# Mutating a nanobody against a YugN-like protein

The target was a YugN-like family protein from Cohnella.

Target sequence: MILENTGLQGLKSDLAHLDESGEKLGFIRWQWEYRRATYDLKLVDSASSNEYFLRINTRAVDGKLENPDAILEIEHVYIGRATFPHSLEYESPVPSAILDVANQRVQALKQLLS

Starting nanobody, numbered sequentially along the chain: QVQLQESGGGLVQAGGSLRLSCAASAATPYLFLMGWYRQAPGKERAAAAAAFGGFTFLAADSVKGRFTISRDNAKNTVYLQMNSLKPEDTAVYYCAAVVLSPGLKLYWGQGTQVTVSS

Structure prediction before any mutation:
Amino acid sequence: MILENTGLQGLKSDLAHLDESGEKLGFIRWQWEYRRATYDLKLVDSASSNEYFLRINTRAVDGKLENPDAILEIEHVYIGRATFPHSLEYESPVPSAILDVANQRVQALKQLLS
Amino acid sequence: QVQLQESGGGLVQAGGSLRLSCAASAATPYLFLMGWYRQAPGKERAAAAAAFGGFTFLAADSVKGRFTISRDNAKNTVYLQMNSLKPEDTAVYYCAAVVLSPGLKLYWGQGTQVTVSS
């Protein structure tokens, strides 16, 4: 599902600051394309063993992702159930407790980027 | 693995009060979410009250002013003070904790029954 009204969409940060802020909150950066990266946070519900990912899509709007001074823009924020090998499934409902944790991490990241 | 020990549930008449306690094992000093979720019959588990790094999250407007969450960090214990209880508060109350691991992992207690009779 897309998380609407997070206050993250359109925010810009240099790569070094976004990496540092994401790491403090448990995000891992992935690159699938030349000028795009995702910041993924794994969320596990121990009761079901289901795994969910909070995914923040970014695009380099100035510079390249190899440069710590590159400027990234946050696009969309997603949460979905993990599927093999690298996909998110959005059809299954996300438990409200998982959404509560995801929303807290989103607000914490927004504060670090402000 | 985090172990959560709940106590304080039971039967109470409408208008009464209960105080729930949940102690986390000492092996989890880096807990940042501790809180209470409840599950009424035929309903999904939803927040009763939770404390998230300086935020307090309450289940619904119907519990505001009646439920108060507090935490004793020295004991790794979270409390839920429930006042002016109503039959609609009848549920199994679960303690929840979030632990930093590769990612974040949400743990649950076994649940404690709260029954509010009219």
């Amino acid at each position: 599902m897309i998380l609407e009204n997070t206050g993250l969409q359109g925010l810009k940060s240099d790569l070094a600051h976004l990496d540092e802020s994401g790491e403090k909150l448990g995000f891992i950066r992935w690159q699938w394309e030349y000028r795009r990266a995702t910041y993924d946070l794994k969320l596990v519900d121990s009761a079901s063993s289901n795994e969910y990912f909070l995914r923040i899509n970014t695009r380099a709007v100035d510079g390249k992702l190899e440069n710590p001074d590159a400027i990234l823009e946050i696009e969309h924020v997603y949460i979905g159930r993990a599927t093999f090998p690298h996909s998110l499934e959005y059809e299954s409902p996300v438990p409200s407790a998982i959404l509560d944790v995801a929303n807290q991490r989103v607000q914490a990241l927004k504060q670090l980027l402000s | 693995q985090v172990q959560l020990q709940e106590s304080g549930g039971g039967l109470v008449q409408a208008g009464g009060s209960l105080r729930l306690s949940c102690a986390a094992s000492a092996a989890t000093p880096y807990l940042f979410l501790m809180g209470w979720y409840r599950q009424a019959p035929g309903k999904e588990r939803a927040a009763a009250a939770a404390a998230f790094g300086g935020f307090t999250f309450l289940a619904a407007d119907s519990v505001k002013g009646r439920f108060t969450i507090s935490r004793d960090n020295a004991k790794n214990t979270v409390y839920l003070q429930m006042n002016s209880l109503k039959p609609e508060d009848t549920a199994v109350y679960y303690c929840a904790a979030v632990v930093l691991s590769p990612g974040l992992k949400l743990y649950w207690g076994q649940g404690t029954q709260v029954t509010v009779s009219s």

Nothing was measured: every structure and outcome below was computed.

## Round 1: L33I, G103A and L106K

Together, L33I, G103A and L106K were predicted to weaken binding greatly relative to the starting nanobody, which remained the working design. Binder L33 in CDR1 had only grazed target V101, and G103 in CDR3 had grazed target L41 and K42. Binder L106, also in CDR3, had formed backbone hydrogen bonds with target V44 and S46 while packing against A97. The variant could not be placed reliably. A charge in that nonpolar contact was a plausible cause, though no mutation was isolated.

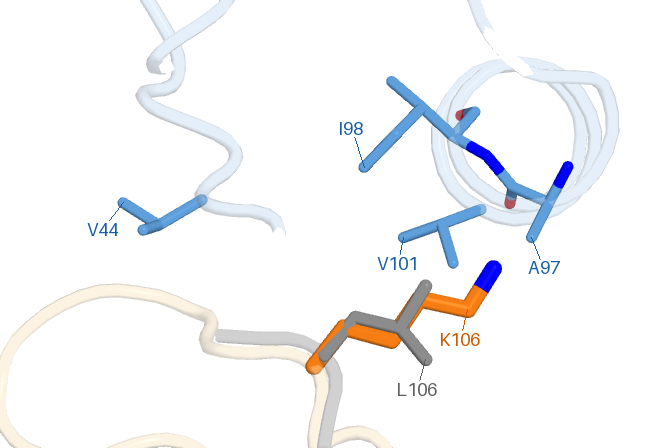
L106K laid onto the earlier pose near target V44, A97, I98 and V101, with the old side chain gray, the new one orange and target residues blue. Each close-up shows one of several predicted models, with close polar atoms joined by dashes; the description keeps to bonds found in a majority of the models.

## Round 2: F57I

Predicted affinity improved after F57I, which entered the working design. This CDR2 phenylalanine had rested against D100 on the target helix, whereas isoleucine made no lasting contact. An aromatic ring may have been a poor partner for the carboxylate, but the contacts alone did not explain the gain.

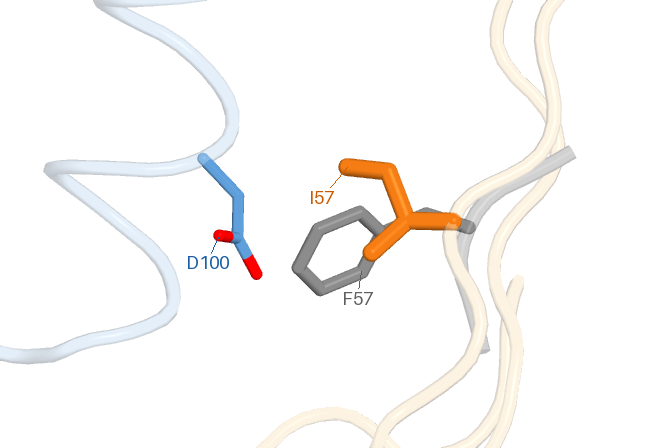
F57I beside target D100.

## Round 3: L33D

The L33D change helped modelled binding and was kept. Leucine had brushed target V101, and aspartate had no steady partner. Elsewhere, binder V98 in CDR3 began packing against V101, while binder F32 lost its contact with target R105. The benefit may therefore have been indirect, with the shorter side chain letting two valines meet.

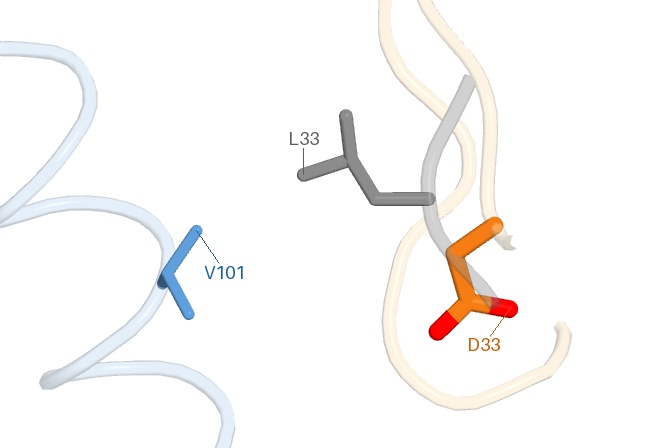
L33D near target V101.

## Round 4: L106R

L106R was predicted to weaken binding sharply and was discarded. Leucine had joined backbone bonding at target V44 and S46 to side-chain packing on A97; with arginine, no dependable pose emerged. This single mutation suggested that the nonpolar space between the target's strand and helix could not accommodate a long, charged group.

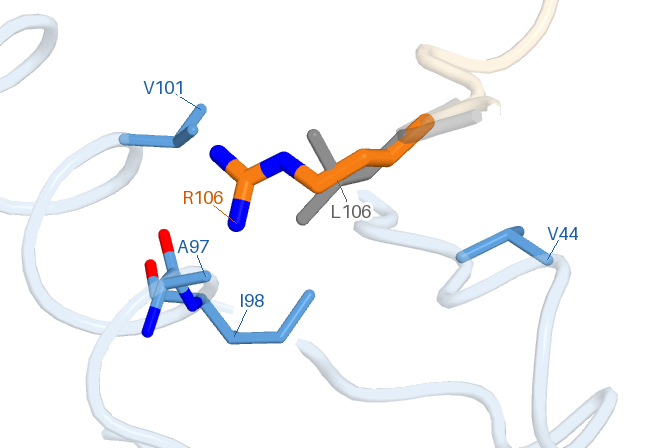
L106R laid onto the earlier pose near target V44, A97, I98 and V101.

## Round 5: L106W

Computed affinity fell steeply after L106W, so leucine stayed. Tryptophan also left the binder's position uncertain, although it is largely hydrophobic. Its broad, rigid ring was probably too large for the spot leucine occupied against target A97. Size and shape appeared to matter here alongside polarity.

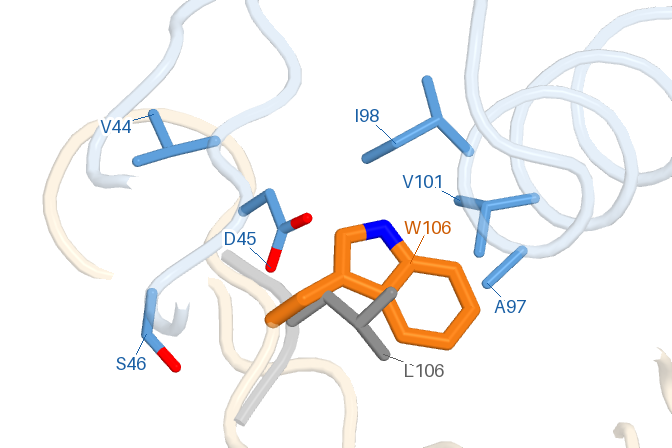
L106W laid onto the earlier pose near target V44, D45, S46, A97, I98 and V101.

## Round 6: P102G and K105Y

The paired CDR3 changes P102G and K105Y helped predicted binding, and both were carried forward. Binder position 102 only skimmed target K42, whether proline or glycine. Binder K105 had lain against target V44 and S46; tyrosine kept the V44 contact, gave up S46 and hydrogen-bonded to K42. Binder L104 also gained packing on target V101. Tyrosine offered a ring for the valine and a hydroxyl for the lysine, and glycine may have relaxed the loop, but their contributions could not be separated.

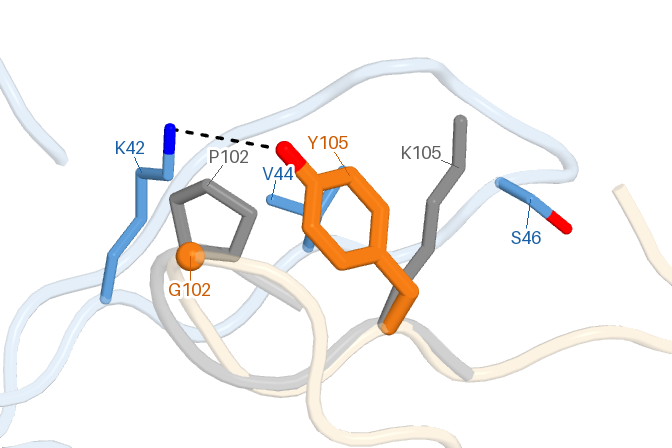
K105Y and P102G with target K42, V44 and S46.

## Round 7: L104M and L106Y

L104M with L106Y was expected to weaken binding severely, and neither was retained. Binder L104 had nestled against target L41, L43, V101 and R105 while pairing its backbone with K42 and V44. Binder L106 had continued that pairing and touched target A97. The variant had no trustworthy pose. Tyrosine may have crowded position 106, as suspected for tryptophan, leaving methionine's own effect unknown.

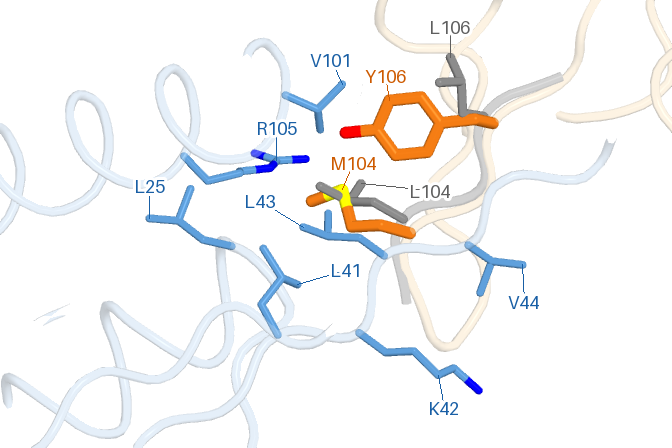
L104M and L106Y laid onto the earlier pose near target L25, L41, K42, L43, V44, V101 and R105.

## Round 8: F32Y

Predicted affinity was essentially unchanged after F32Y, and the working design kept phenylalanine. Neither ring made steady contact from this CDR1 position, so the added hydroxyl apparently had nothing to engage. Binder F52 picked up packing on target D100, without evident benefit.

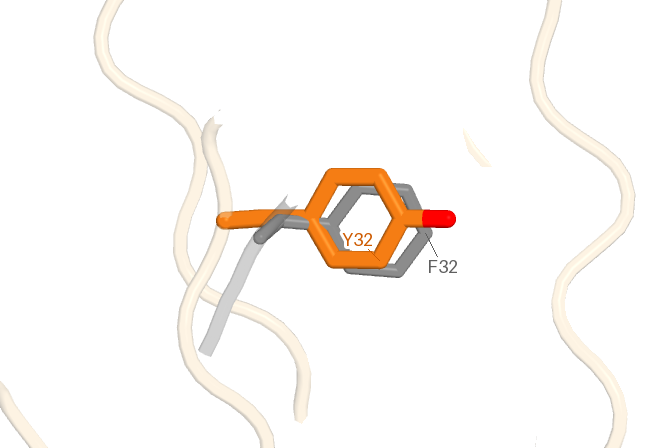
F32Y, with no target residue close enough to be drawn.

## Round 9: G102E, Y105Q and Y107N

The combination of G102E, Y105Q and Y107N hurt modelled binding badly and was dropped. Glutamate, like glycine, only grazed target K42 and formed no salt bridge. Glutamine preserved the packing on target V44 but lost tyrosine's hydrogen bond to K42, and asparagine scarcely reached target S46, where binder Y107 had packed. Binder L104 also left target V101. New contacts from binder F52 to target D100 and binder L106 to target I98 did not compensate. Removing both rings probably left the target's strand and adjoining loop less well covered.

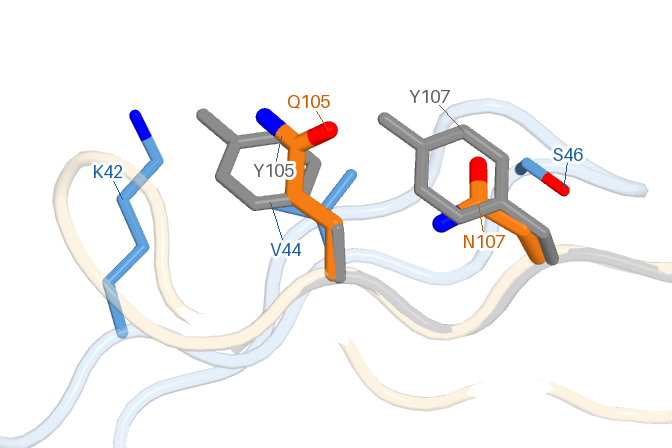
Y105Q and Y107N with target K42, V44 and S46.

## Round 10: F32Q, G54P and L58F

F32Q, G54P and L58F were together predicted to strengthen binding, and all joined the working design. Where phenylalanine had lacked a partner, binder Q32 hydrogen-bonded to target R105, and the D33 introduced earlier formed a salt bridge with the same arginine. In CDR2, position 54 stayed clear of the target, while F58 gave up leucine's contact with target D100 and binder F52 gained one. Binder E44 lost a hydrogen bond to the backbone of target S96, and binder L104 lost its packing on V101. An amide and a carboxylate around the arginine offered the likeliest explanation, though the CDR2 mutations may have contributed.

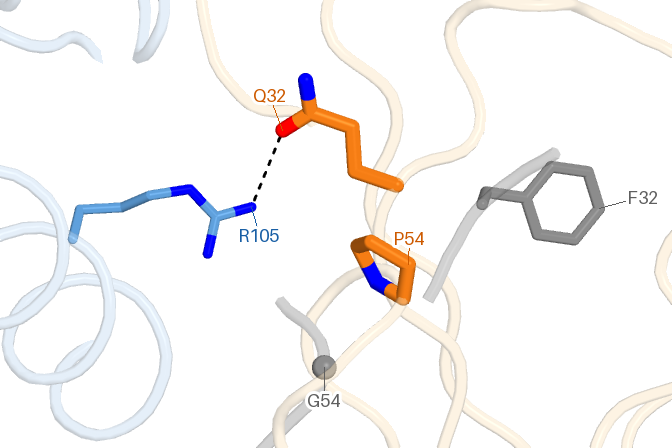
F32Q and G54P with target R105.

## Round 11: G102L and L104I

Computed affinity was reduced after G102L and L104I, so both were set aside. Binder L102 gained a hydrogen bond involving the backbone with target K42, which glycine had merely brushed. Isoleucine at 104 retained the backbone pairing and the packing on target L41 and L43, but no longer reached R105. Binder F52 lost target D100, while binder E44 regained its bond to S96. Isoleucine branches closer to the backbone than leucine and may have filled the site less well, though it was not tested alone.

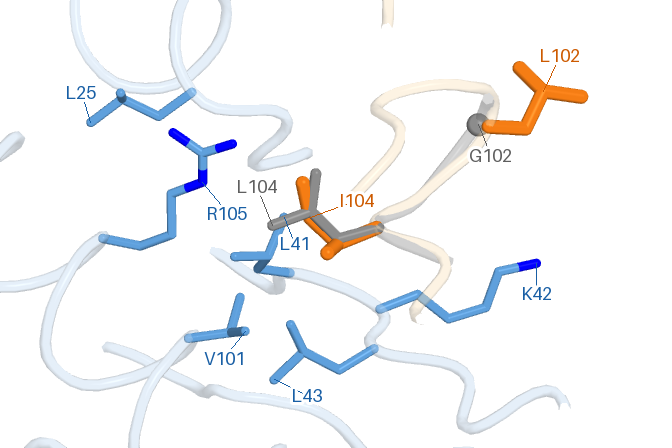
L104I and G102L with target L25, L41, K42, L43, V101 and R105.

## Round 12: F52N, Y105I and L106T

The F52N, Y105I and L106T changes hurt predicted binding heavily and were not adopted. Binder F52 had covered D100 and Q104 on the target helix, Y105 had engaged target K42 and V44, and L106 had packed on target A97. No pose could be assigned with confidence. Shrinking all three side chains presumably removed support from helix and strand at once.

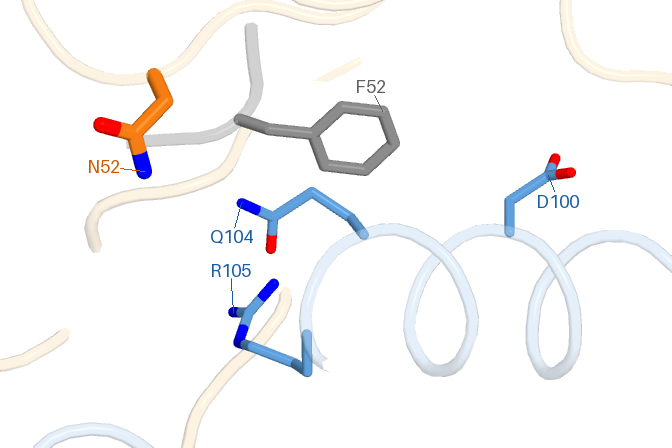
F52N laid onto the earlier pose near target D100, Q104 and R105.

## Round 13: V98E and Y105P

V98E with Y105P was predicted to weaken binding drastically, and the working design stood. The model found no settled arrangement, and either mutation could have been responsible. Glutamate put a charge where binder V98 had met the nonpolar target V101. Proline removed the tyrosine that contacted target K42 and V44, and its constrained backbone may have distorted the stretch that paired with the target's strand.

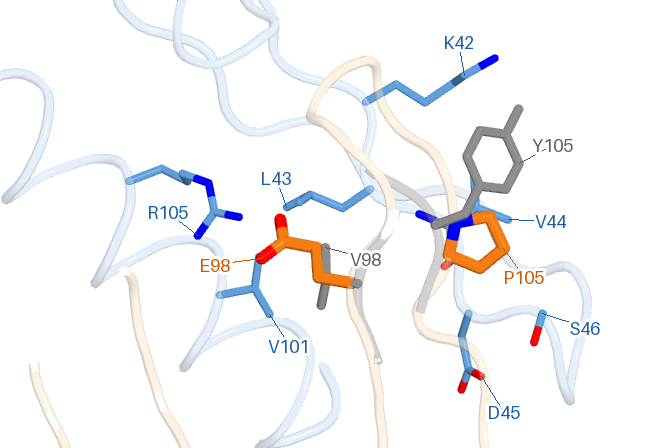
V98E and Y105P laid onto the earlier pose near target K42, L43, V44, D45, S46, V101 and R105.

## Round 14: G102D, G103Y and L104N

Modelled affinity dropped far below that of the working design after G102D, G103Y and L104N, which were all rejected. Both glycines had skimmed target K42; aspartate lost touch with it, while tyrosine packed against it. Asparagine kept the backbone pairing and the contacts with target L41 and L43, and hydrogen-bonded to target R105 and the backbone of L25, a residue binder L100 now also touched. However, binder Q32 and Y105 lost their hydrogen bonds, and binder L106 left target A97. The new contacts seemed a poor trade for these losses and for a polar amide among leucines.

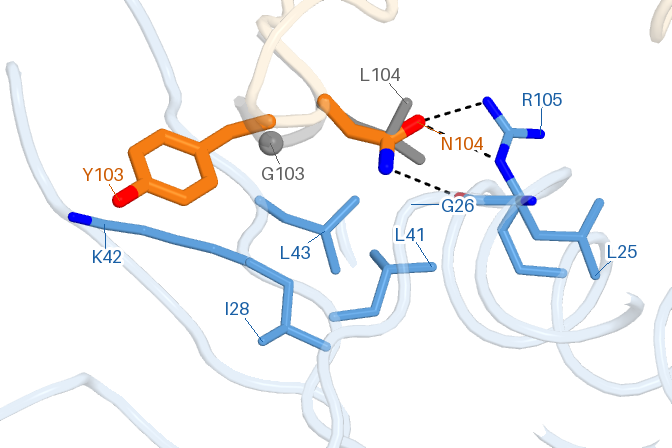
L104N and G103Y with target L25, G26, I28, L41, K42, L43 and R105.

## Round 15: F52T and L106V

The F52T and L106V changes greatly hurt computed binding and were left out. Threonine lost phenylalanine's packing on target D100 and Q104. Valine maintained the backbone bonds to target V44 and S46 but fell short of A97. Although binder L104 regained target V101, both smaller side chains had withdrawn from the helix, suggesting that backbone pairing alone was insufficient.

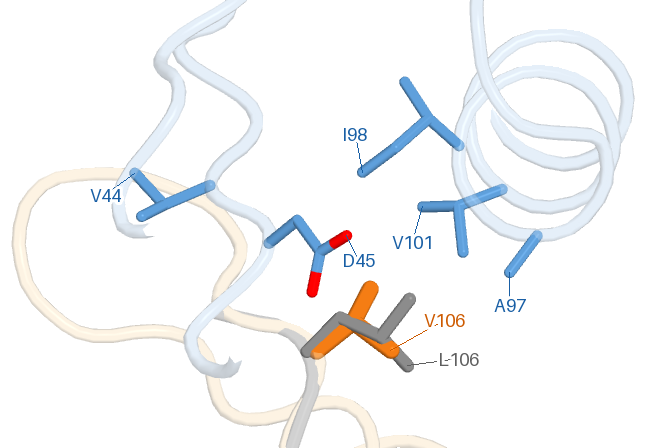
L106V with target V44, D45, A97, I98 and V101.

## Round 16: T28I and L104G

T28I with L104G was expected to weaken binding substantially, and the pair was discarded. Binder position 28 in CDR1 had no steady target contact before or after. Glycine at 104 still paired with the backbone of target K42 and V44, but leucine's packing on L41, L43 and R105 vanished, as did binder Q32's hydrogen bond to R105. The emptied hydrophobic site was the more likely cause.

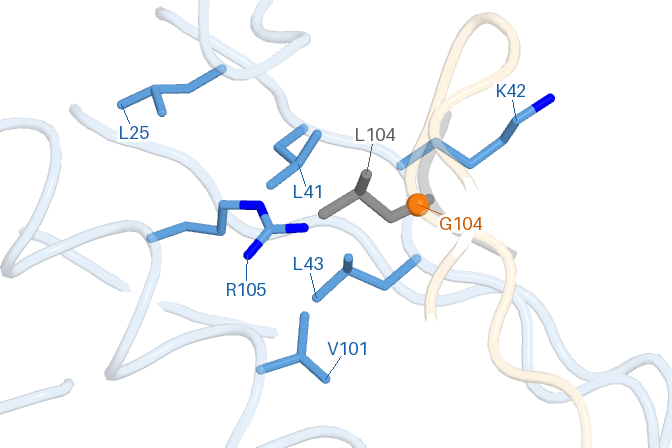
L104G with target L25, L41, K42, L43, V101 and R105.

## What the predictions favored

The best design was the one reached in round 10, carrying F32Q, L33D, G54P, F57I, L58F, P102G and K105Y. It had a confidently modelled interface and was predicted to bind far better than the starting nanobody.

Final sequence: QVQLQESGGGLVQAGGSLRLSCAASAATPYLQDMGWYRQAPGKERAAAAAAFGPFTIFAADSVKGRFTISRDNAKNTVYLQMNSLKPEDTAVYYCAAVVLSGGLYLYWGQGTQVTVSS

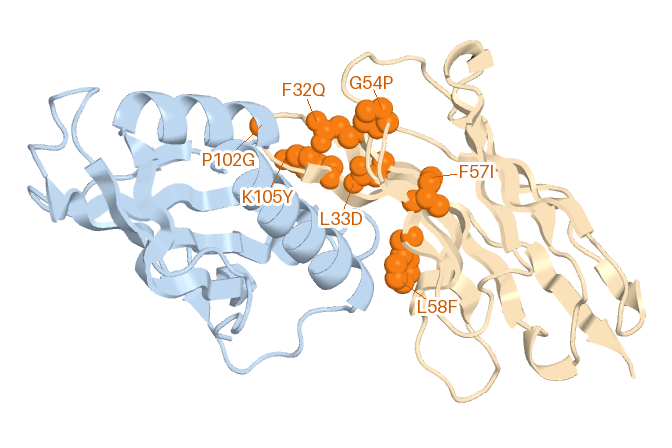
The final complex, with the target pale blue, the binder pale orange and side chains that differ from the start as orange spheres.

The predictions favored a CDR3 whose backbone paired with target K42, V44 and S46, with leucines at binder positions 104 and 106. The first packed on target L41, L43 and R105, the second on A97. Tyrosines suited binder position 105, against target K42 and V44, and position 107, against S46.

Along the target helix, the favored arrangement placed binder Q32 and D33 as polar and acidic partners for R105, the nonpolar binder V98 on V101, and the aromatic binder F52 over D100 and Q104. Framework Y37 and W108, never mutated, packed on target A97 and hydrogen-bonded to target D100 and D45, respectively.

The clearest thing to avoid was a charged or bulky residue at binder position 106, where single mutations sufficed for large predicted losses. With less certainty, because the mutations came in groups, the predictions also argued against shrinking binder L106 or F52, replacing L104, removing the tyrosines at 105 and 107, or putting a charge at 98.